Scientist: The target is a putative fimbrial usher from Klebsiella pneumoniae.

Target sequence: MSNFWGAVHPTRGAIVRAEYKTAIGHRVLMTLTRPGGKPVPFGAMASLLKSEENASIVGDGGEVLLSGLPQKGTLQVKWGNGQGQETTCRADYIAHKSAGASGLWNATSVCQ

Starting nanobody, numbered sequentially along the chain: QVQLQESGGGLVQAGGSLRLSCAASRSDYRLVQMNWYRQPPGMQRELVATIFGFAKPSYADSVKGRFTISRDRARNTVYLQMNSLKPEDTGVYYCNAFLESPRTGTIRSYWGQGTQVTVSS

In silico complex, binder last:
């Protein structure tokens, strides 16, 4: 029952971590295409390269909304074919602020 | 701990309608994206509809014009209205949500247990 917690002060680390996260990243409405112009498939999962915490699911027309993104970076996108095989591609992007007051950024990228 | 609960499934005749609901156990998490998937008998799970927290919804081609995803912010609930149902719409329907923790800002994916929809001819 008794716990040994006296050597660590967790409050300090938690405050710094929370402030760091809230200060970084943009909400980016991404339009993803494949070579040849077809959209990335509906239902694909997109995320920052090597990150699982900034993932989102691609909607119609290759559109996906991602949060916490830097202004430029690389996405990893993956989807299955229904038979246990997975396709992946990478998309480099540069986000631009959208018109209006939404705080939304936009990008279009080819995923290859 | 966040939990998602689907409801509203059942047996319906072709041409009929059903309304599925998905409720999250925590109202303090921010909805980033809500998805409805279905798994037909003997087939893999497929995305049916998606809605970003503030953006327009998107739909699989097979359900466009028949299904409508919507959100009740007051009840922290997402719905899937399914009209003009066909036997091909039979399957287990799952809700999936990407939710942002108010404490850490971390976004994680959560799944419900599923609700059966059966459309008889």
């Amino acid at each position: 029952m008794s716990n040994f917690w006296g050597a660590v002060h967790p409050t300090r680390g938690a405050i710094v971590r929370a402030e760091y996260k809230t200060a970084i990243g943009h909400r980016v409405l991404m339009t993803l295409t494949r070579p040849g112009g077809k959209p990335v498939p509906f239902g694909a999962m997109a995320s920052l390269l090597k990150s699982e915490e900034n993932a989102s699911i691609v909607g119609d027309g290759g559109e996906v909304l991602l949060s916490g993104l830097p202004q430029k970076g690389t996405l990893q996108v993956k989807w299955g074919n229904g038979q246990g095989q997975e396709t992946t591609c990478r998309a480099d992007y540069i986000a631009h602020k959208s018109a209006g007051a939404s705080g939304l950024w936009n990008a279009t990228s080819v995923c290859q | 701990q966040v939990q998602l609960q689907e409801s509203g499934g059942g047996l319906v005749q072709a041409g009929g309608s059903l309304r599925l609901s998905c409720a999250a156990s925590r109202s303090d998490y921010r909805l980033v994206q809500m998805n409805w998937y279905r798994q037909p008998p003997g087939m893999q799970r497929e995305l049916v509809a998606t809605i970003f927290g503030f953006a327009k919804p998107s739909y699989a081609d097979s359900v466009k014009g028949r299904f409508t995803i919507s959100r009740d912010r007051a009840r922290n609930t997402v719905y899937l209205q399914m009209n003009s149902l066909k036997p091909e719409d039979t399957g287990v329907y799952y809700c999936n949500a990407f939710l942002e923790s108010p404490r850490t800002g971390t976004i994680r994916s959560y799944w419900g247990q599923g609700t059966q929809v059966t459309v008889s001819s």

All structures and outcomes here are predictions from a model, with no experimental test behind them.

What does S58->D + T106->Y do to the binder?

Colleague: Predicted affinity decreases sharply, and the model cannot place the binder reliably. In the template, our best design so far, CDR2 residue S58 lies against target F42, G59 and D60 and hydrogen-bonds to the D60 backbone. CDR3 residue T106 rests on target E53. Aspartate beside D60 could be repelled, though the bulky tyrosine may also contribute.

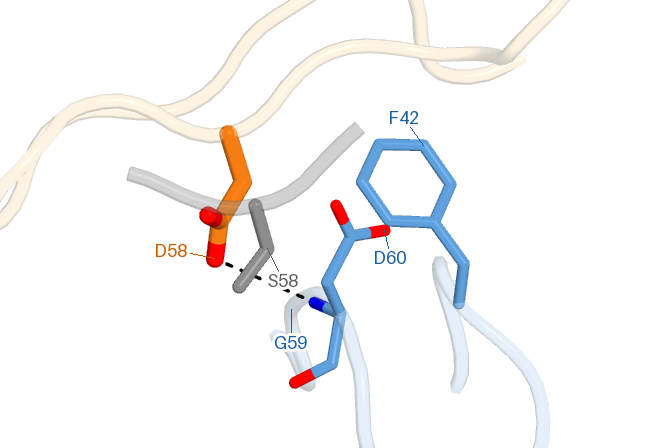
S58->D near target F42, G59 and D60, with the old side chain gray, the new one orange and target residues blue. Only one of the repeated predictions is pictured each time, with dashes for its possible hydrogen bonds; the description keeps to bonds found in a majority of the models.

Scientist: What about K56->N + I107->Y?

Colleague: It ranks about level, so the template stays. In CDR2, K56 has no steady partner, and asparagine only grazes target E63. In CDR3, I107 brushes target E53 and S67, whereas tyrosine lies against N54, A55 and S67 and hydrogen-bonds to the backbone of N54 and A55. Those added contacts bring no net gain.

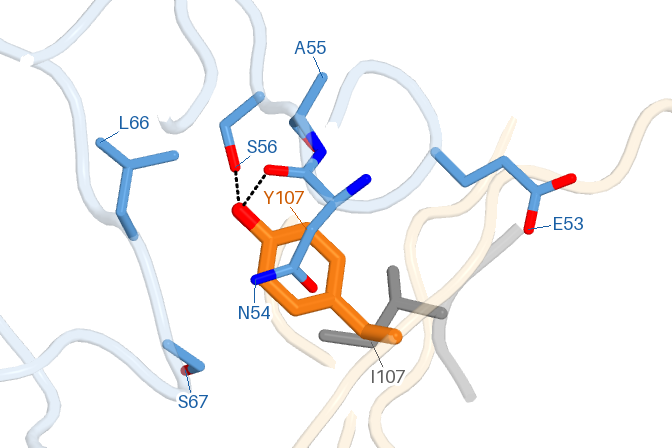
I107->Y with target E53, N54, A55 and S67.

Scientist: And R30->P + T50->A + S58->A + T106->E?

Colleague: The predicted effect is strongly negative, with no dependable binding arrangement. Replacing R30 in CDR1 removes a positive charge near target R27, but proline constrains the loop. Alanines strip the hydroxyls from S58 and from T50, which skims target F42 and G59. Glutamate at 106 could repel target E53. Several causes are plausible.

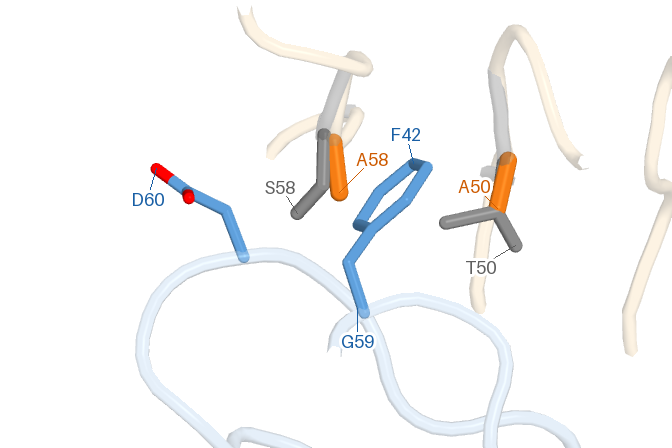
S58->A + T50->A, laid onto the earlier design's pose, near target F42, G59 and D60.

Scientist: How does F52->M + S58->H fare?

Colleague: It is much less likely to bind, by the model, which again finds no convincing placement. The F52 ring in CDR2 covers target V64 and L65. Methionine remains hydrophobic but is more flexible, while histidine puts a ring where serine sits close to the target backbone. Either could disturb the fit.

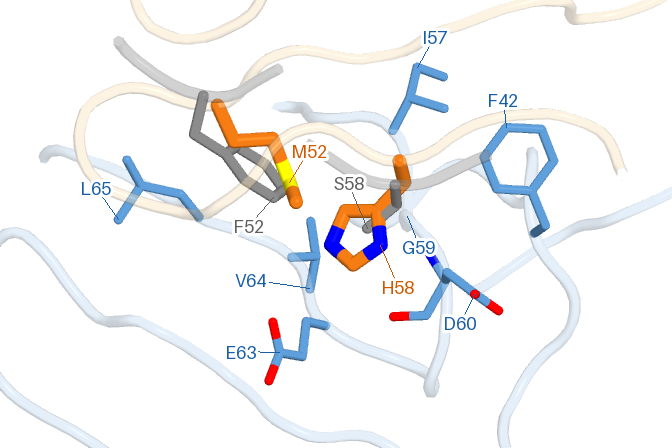
S58->H + F52->M near target F42, G59, D60, V64 and L65.

Scientist: What happens with Y59->F + T106->P?

Colleague: Predicted binding is essentially unchanged, and neither replacement is kept. Binder residue 59 only brushes target F42 and D60, with or without its hydroxyl. Proline loosens the contact of residue 106 with target E53, so that contact seems to have some slack.

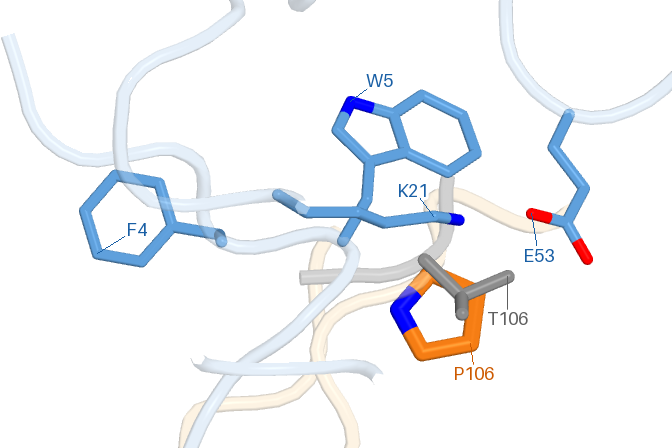
T106->P with target E53 and K21.

Scientist: Take N35->S + F52->L.

Colleague: That candidate ranks lower. N35 in CDR1 rests against target I57, which the shorter serine hardly reaches. Leucine at 52 holds target L65 but gives up V64, and binder F54 also loses L65. Thinner coverage of these hydrophobic residues probably explains the drop.

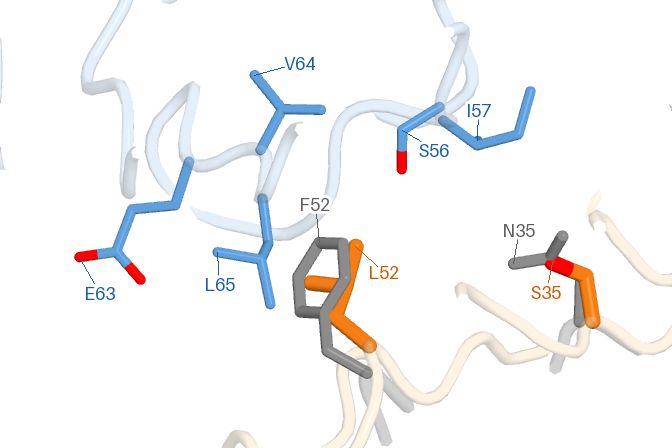
F52->L + N35->S with target I57, V64 and L65.

Scientist: What comes of F52->R + K56->R + S58->N + R103->D?

Colleague: Predicted binding is far weaker, and the binder's placement becomes uncertain. Binder K56 and R103 have no steady target partners, so suspicion falls on the other two. Arginine brings charge to the hydrophobic target V64 and L65, and asparagine may disrupt the serine's fit at D60.

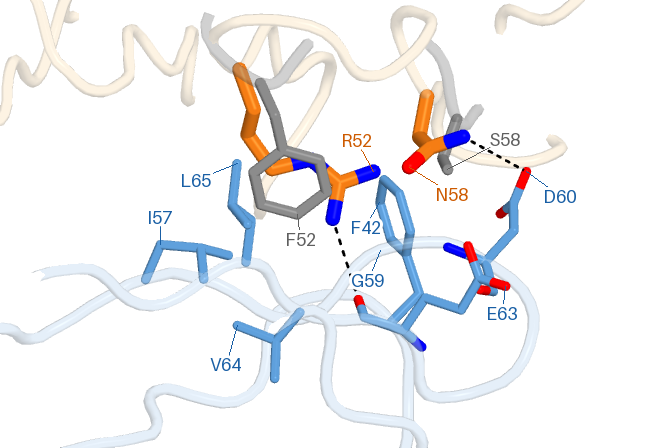
F52->R + S58->N near target F42, D60, V64 and L65.

Scientist: And F52->K + F54->H + S58->A + R108->F?

Colleague: The model gives a large decrease in predicted affinity and no trustworthy complex. All four original residues make contacts. Besides those of F52 and S58, F54 in CDR2 lies against target R27, L65 and L104, and R108 in CDR3 forms a salt bridge with target E53. Making both aromatic positions more polar may hurt, but nothing is isolated.

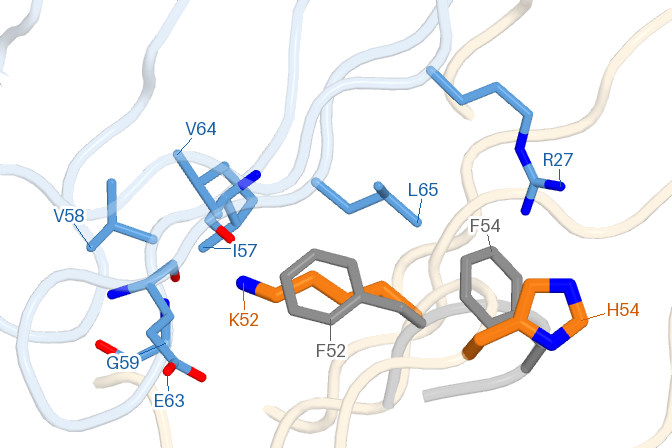
F52->K + F54->H, laid onto the earlier design's pose, near target R27, V64 and L65.

Scientist: What does P102->I + I107->T give?

Colleague: The predicted effect is positive, and this becomes the template. Both sit in CDR3, where residue 102 has no steady target contact before or after. Residue 107 goes from light contact to a backbone-to-backbone hydrogen bond with target E53. Since that bond uses the main chain, the pair may help by changing how the loop lies.

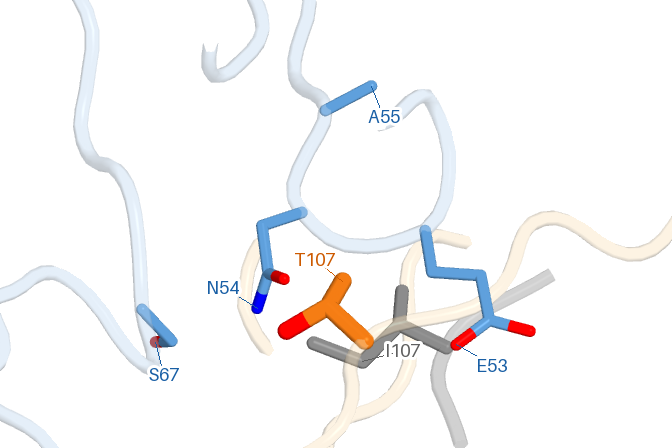
I107->T with target E53, N54, A55 and S67.

Scientist: How about F54->S + Y59->I?

Colleague: Predicted affinity decreases. Binder F54 covers target L65 and L104 in this template, and serine makes no lasting contact there. Isoleucine at 59 skims target F42 and D60 much as tyrosine does, so the lost ring at 54 is the likelier cause.

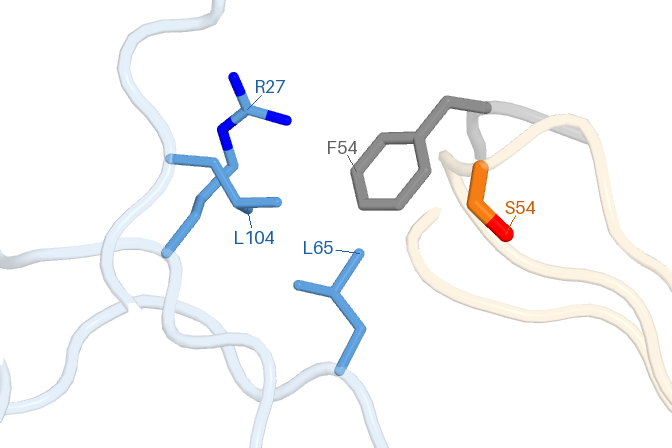
F54->S with target R27, L65 and L104.

Scientist: What is the effect of F52->S + A55->L?

Colleague: Predicted binding is stronger, and both replacements enter the template. Binder F52 touches target E63, V64 and L65, of which serine retains only L65. But leucine at 55, where alanine had no steady partner, reaches target L29, E63 and V64. It seems to take over the ring's job and extend the hydrophobic contact. Binder T107 also gains a main-chain hydrogen bond with target N54.

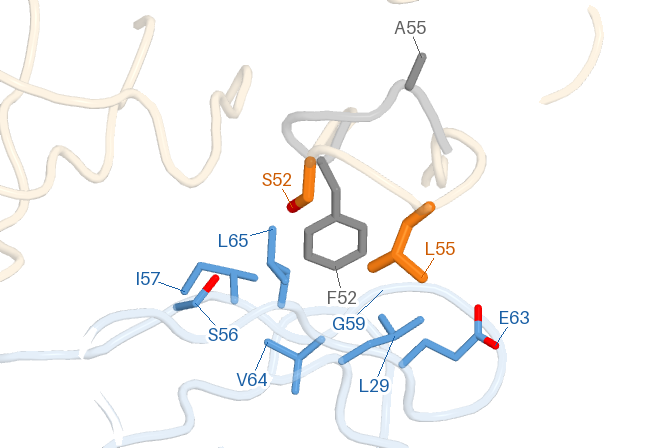
F52->S + A55->L with target L29, E63, V64 and L65.

Scientist: And G53->R + F54->W + L55->F + Y59->M?

Colleague: This ranks far lower. Binder G53 just grazes target L65, and arginine there puts positive charge near target R27. Tryptophan keeps the partners of F54, phenylalanine at 55 trades target E63 for L65, and methionine at 59 loses a faint touch on target D60. Repulsion or crowding in CDR2 is possible, but the contacts don't settle why the loss is so large.

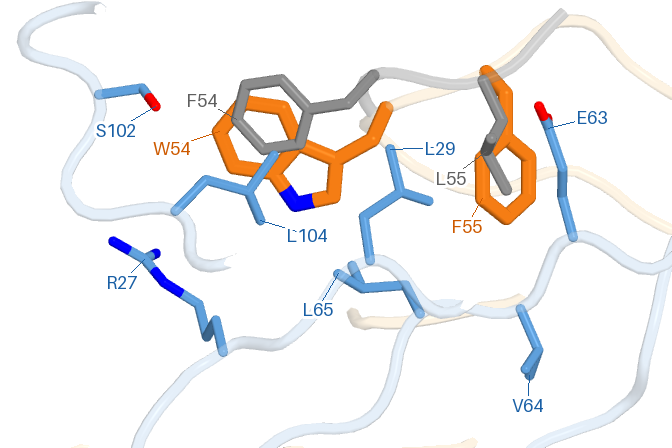
F54->W + L55->F with target R27, L29, V64, L65 and L104.

Scientist: What about Y29->S + L31->V + T106->I + S109->Q?

Colleague: It is more likely to bind, by the model, so the template takes all four. CDR1 residues 29 and 31 have no steady target contact in either form. Isoleucine at 106 rests on target E53 as threonine did, and glutamine at 109 in CDR3 newly brushes target M45. These small contact changes don't explain the gain.

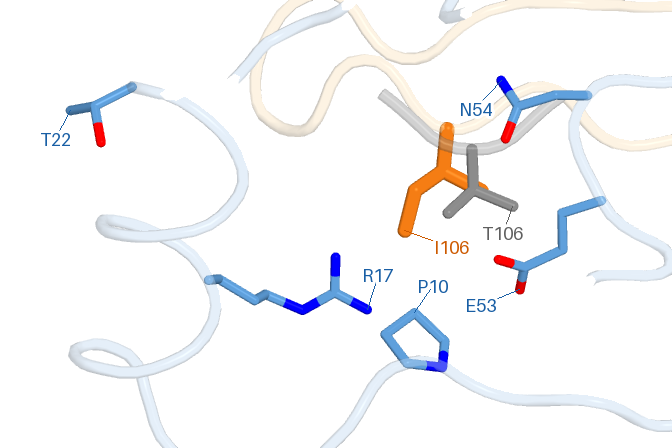
T106->I with target E53 and N54.

Scientist: How does Q33->S + S52->G + T107->I + Q109->S come out?

Colleague: Predicted affinity decreases steeply, and the binder shifts on the target. Q33 in CDR1 hydrogen-bonds to target S56 and the I57 backbone, and also lies against I57. Serine keeps only the S56 bond. Binder residues 52 and 109 lose their light contacts, while the main-chain bond of 107 moves from target N54 to E53. New contacts of binder I107 with target S67 and binder L55 with target L65 don't compensate. Losing the hold on I57 is a plausible contributor.

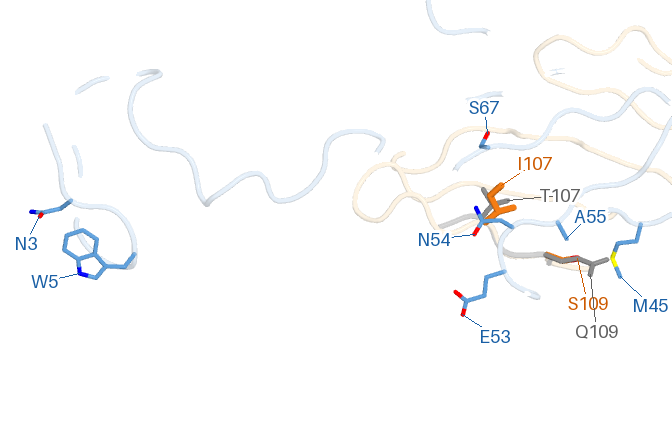
T107->I + Q109->S with target M45, E53, N54 and S67.

Scientist: What happens with G53->K + R108->P?

Colleague: The predicted effect is neutral, leaving the template as it is. Lysine brings like charge near target R27, proline removes the salt bridge to target E53, and binder T107 loses its bond to target N54. Meanwhile binder E100 gains a salt bridge with target R27 and contact with S67, and binder S101 bonds to S67 through its backbone. These gains may offset the losses.

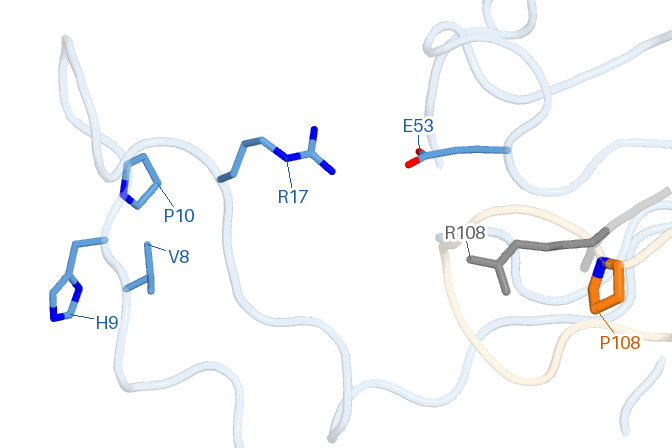
R108->P with target E53 and R17.

Scientist: And S58->Y + F98->N?

Colleague: Predicted binding is much weaker. Tyrosine still lies against target F42, G59 and D60, but exchanges the D60 backbone hydrogen bond for one to E63. F98 in CDR3 covers target A55, S56 and I57. Asparagine instead hydrogen-bonds to the A55 backbone and S56, leaving I57. The new polar contacts apparently cannot repay what is lost.

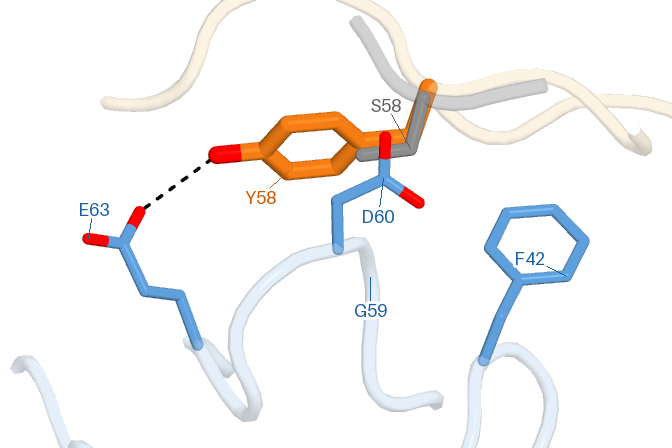
S58->Y with target F42, G59, D60 and E63.

Scientist: What does T104->S + R108->W do?

Colleague: The ranking hardly moves, and the template stands. Serine at 104 in CDR3 grazes target Y20 and I24, where threonine had no steady contact. Tryptophan replaces the salt bridge to target E53 with a faint touch, again suggesting that this bridge is dispensable.

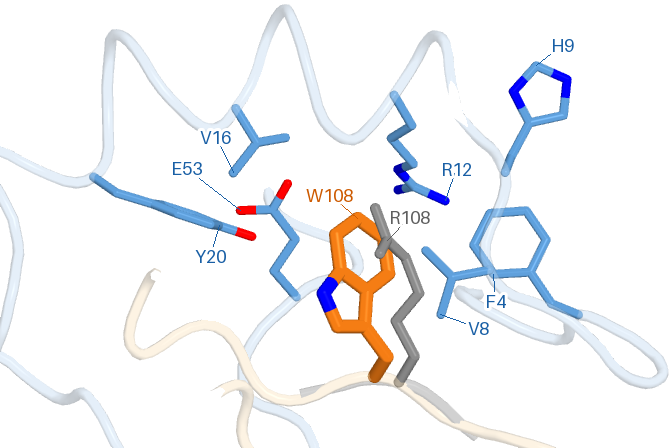
R108->W with target Y20 and E53.

Scientist: How about S58->R + Y59->R + E100->D + I102->W?

Colleague: The predicted effect is negative. Arginine at 58 forms salt bridges with target D60 and E63, but loses F42, G59 and the D60 backbone bond. Binder residue 59 remains marginal, aspartate at 100 keeps the hydrogen bond to target S67, and tryptophan merely brushes target A23. Matching charges may be worth less here than the serine's close fit.

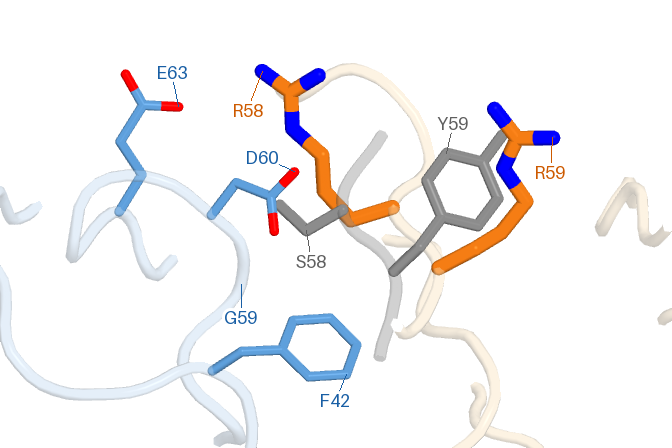
S58->R + Y59->R with target F42, G59, D60 and E63.

Scientist: And I102->Q + Q109->R?

Colleague: Predicted affinity stays about the same, so neither is adopted. Binder residue 102 still has no steady partner, and arginine at 109 adds only a slight touch on target I57 to the one on M45.

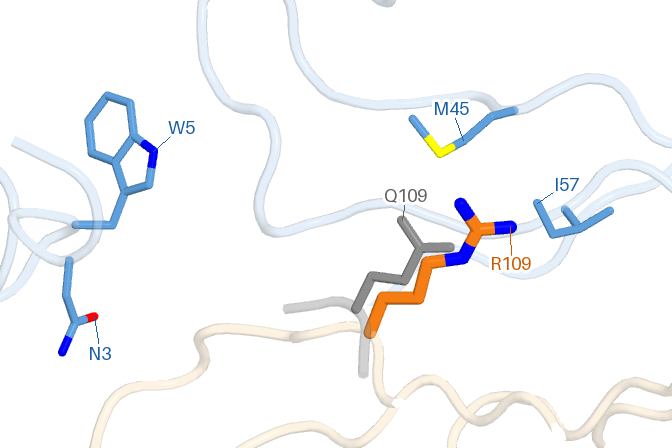
Q109->R with target M45 and I57.

Scientist: Which design is best overall?

Colleague: The template carrying Y29->S + L31->V + F52->S + A55->L + P102->I + T106->I + I107->T + S109->Q. It ranks far higher than the start, and the model is confident about its interface.

Final sequence: QVQLQESGGGLVQAGGSLRLSCAASRSDSRVVQMNWYRQPPGMQRELVATISGFLKPSYADSVKGRFTISRDRARNTVYLQMNSLKPEDTGVYYCNAFLESIRTGITRQYWGQGTQVTVSS

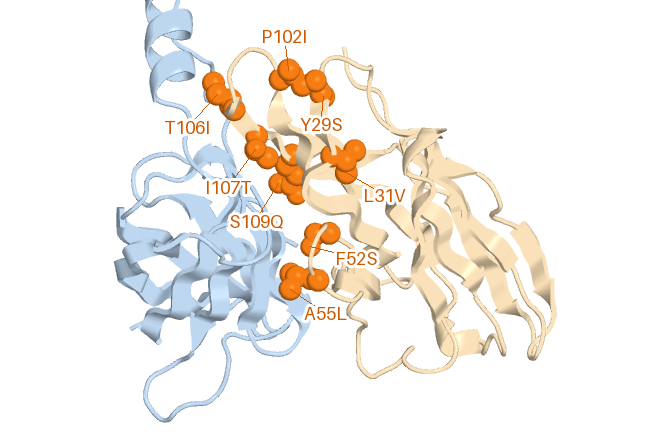
The whole final complex, with the target pale blue, the binder pale orange and side chains that differ from the start as orange spheres.

Scientist: What does this target want from a binder?

Colleague: The predictions favor hydrophobic coverage of its strands, with hydrogen bonds to its backbone. In CDR2, that means an aromatic F54 on target R27, L65 and L104, and an aliphatic L55 on target L29, E63 and V64. With that leucine present, binder residue 52 can be serine. Binder Q33 supplies a long polar side chain to target S56 and I57, and F98 a ring over A55 to I57.

Binder S58 fits against target F42, G59 and D60, with framework L47 and A60 also on F42. Every candidate replacing that serine ranks lower, although each carries other replacements too. In CDR3, the predictions favor backbone bonds from G105 and T107 to target N54, with an acidic residue 100 bonding to target S67. Binder positions 102, 106 and 108 appear more tolerant.

The predictions argue against shortening Q33 or N35, putting small or polar residues in place of F54 or F98, and adding bulk across CDR2 all at once. Extra salt bridges or hydrogen bonds are not expected to help when they displace a close fit.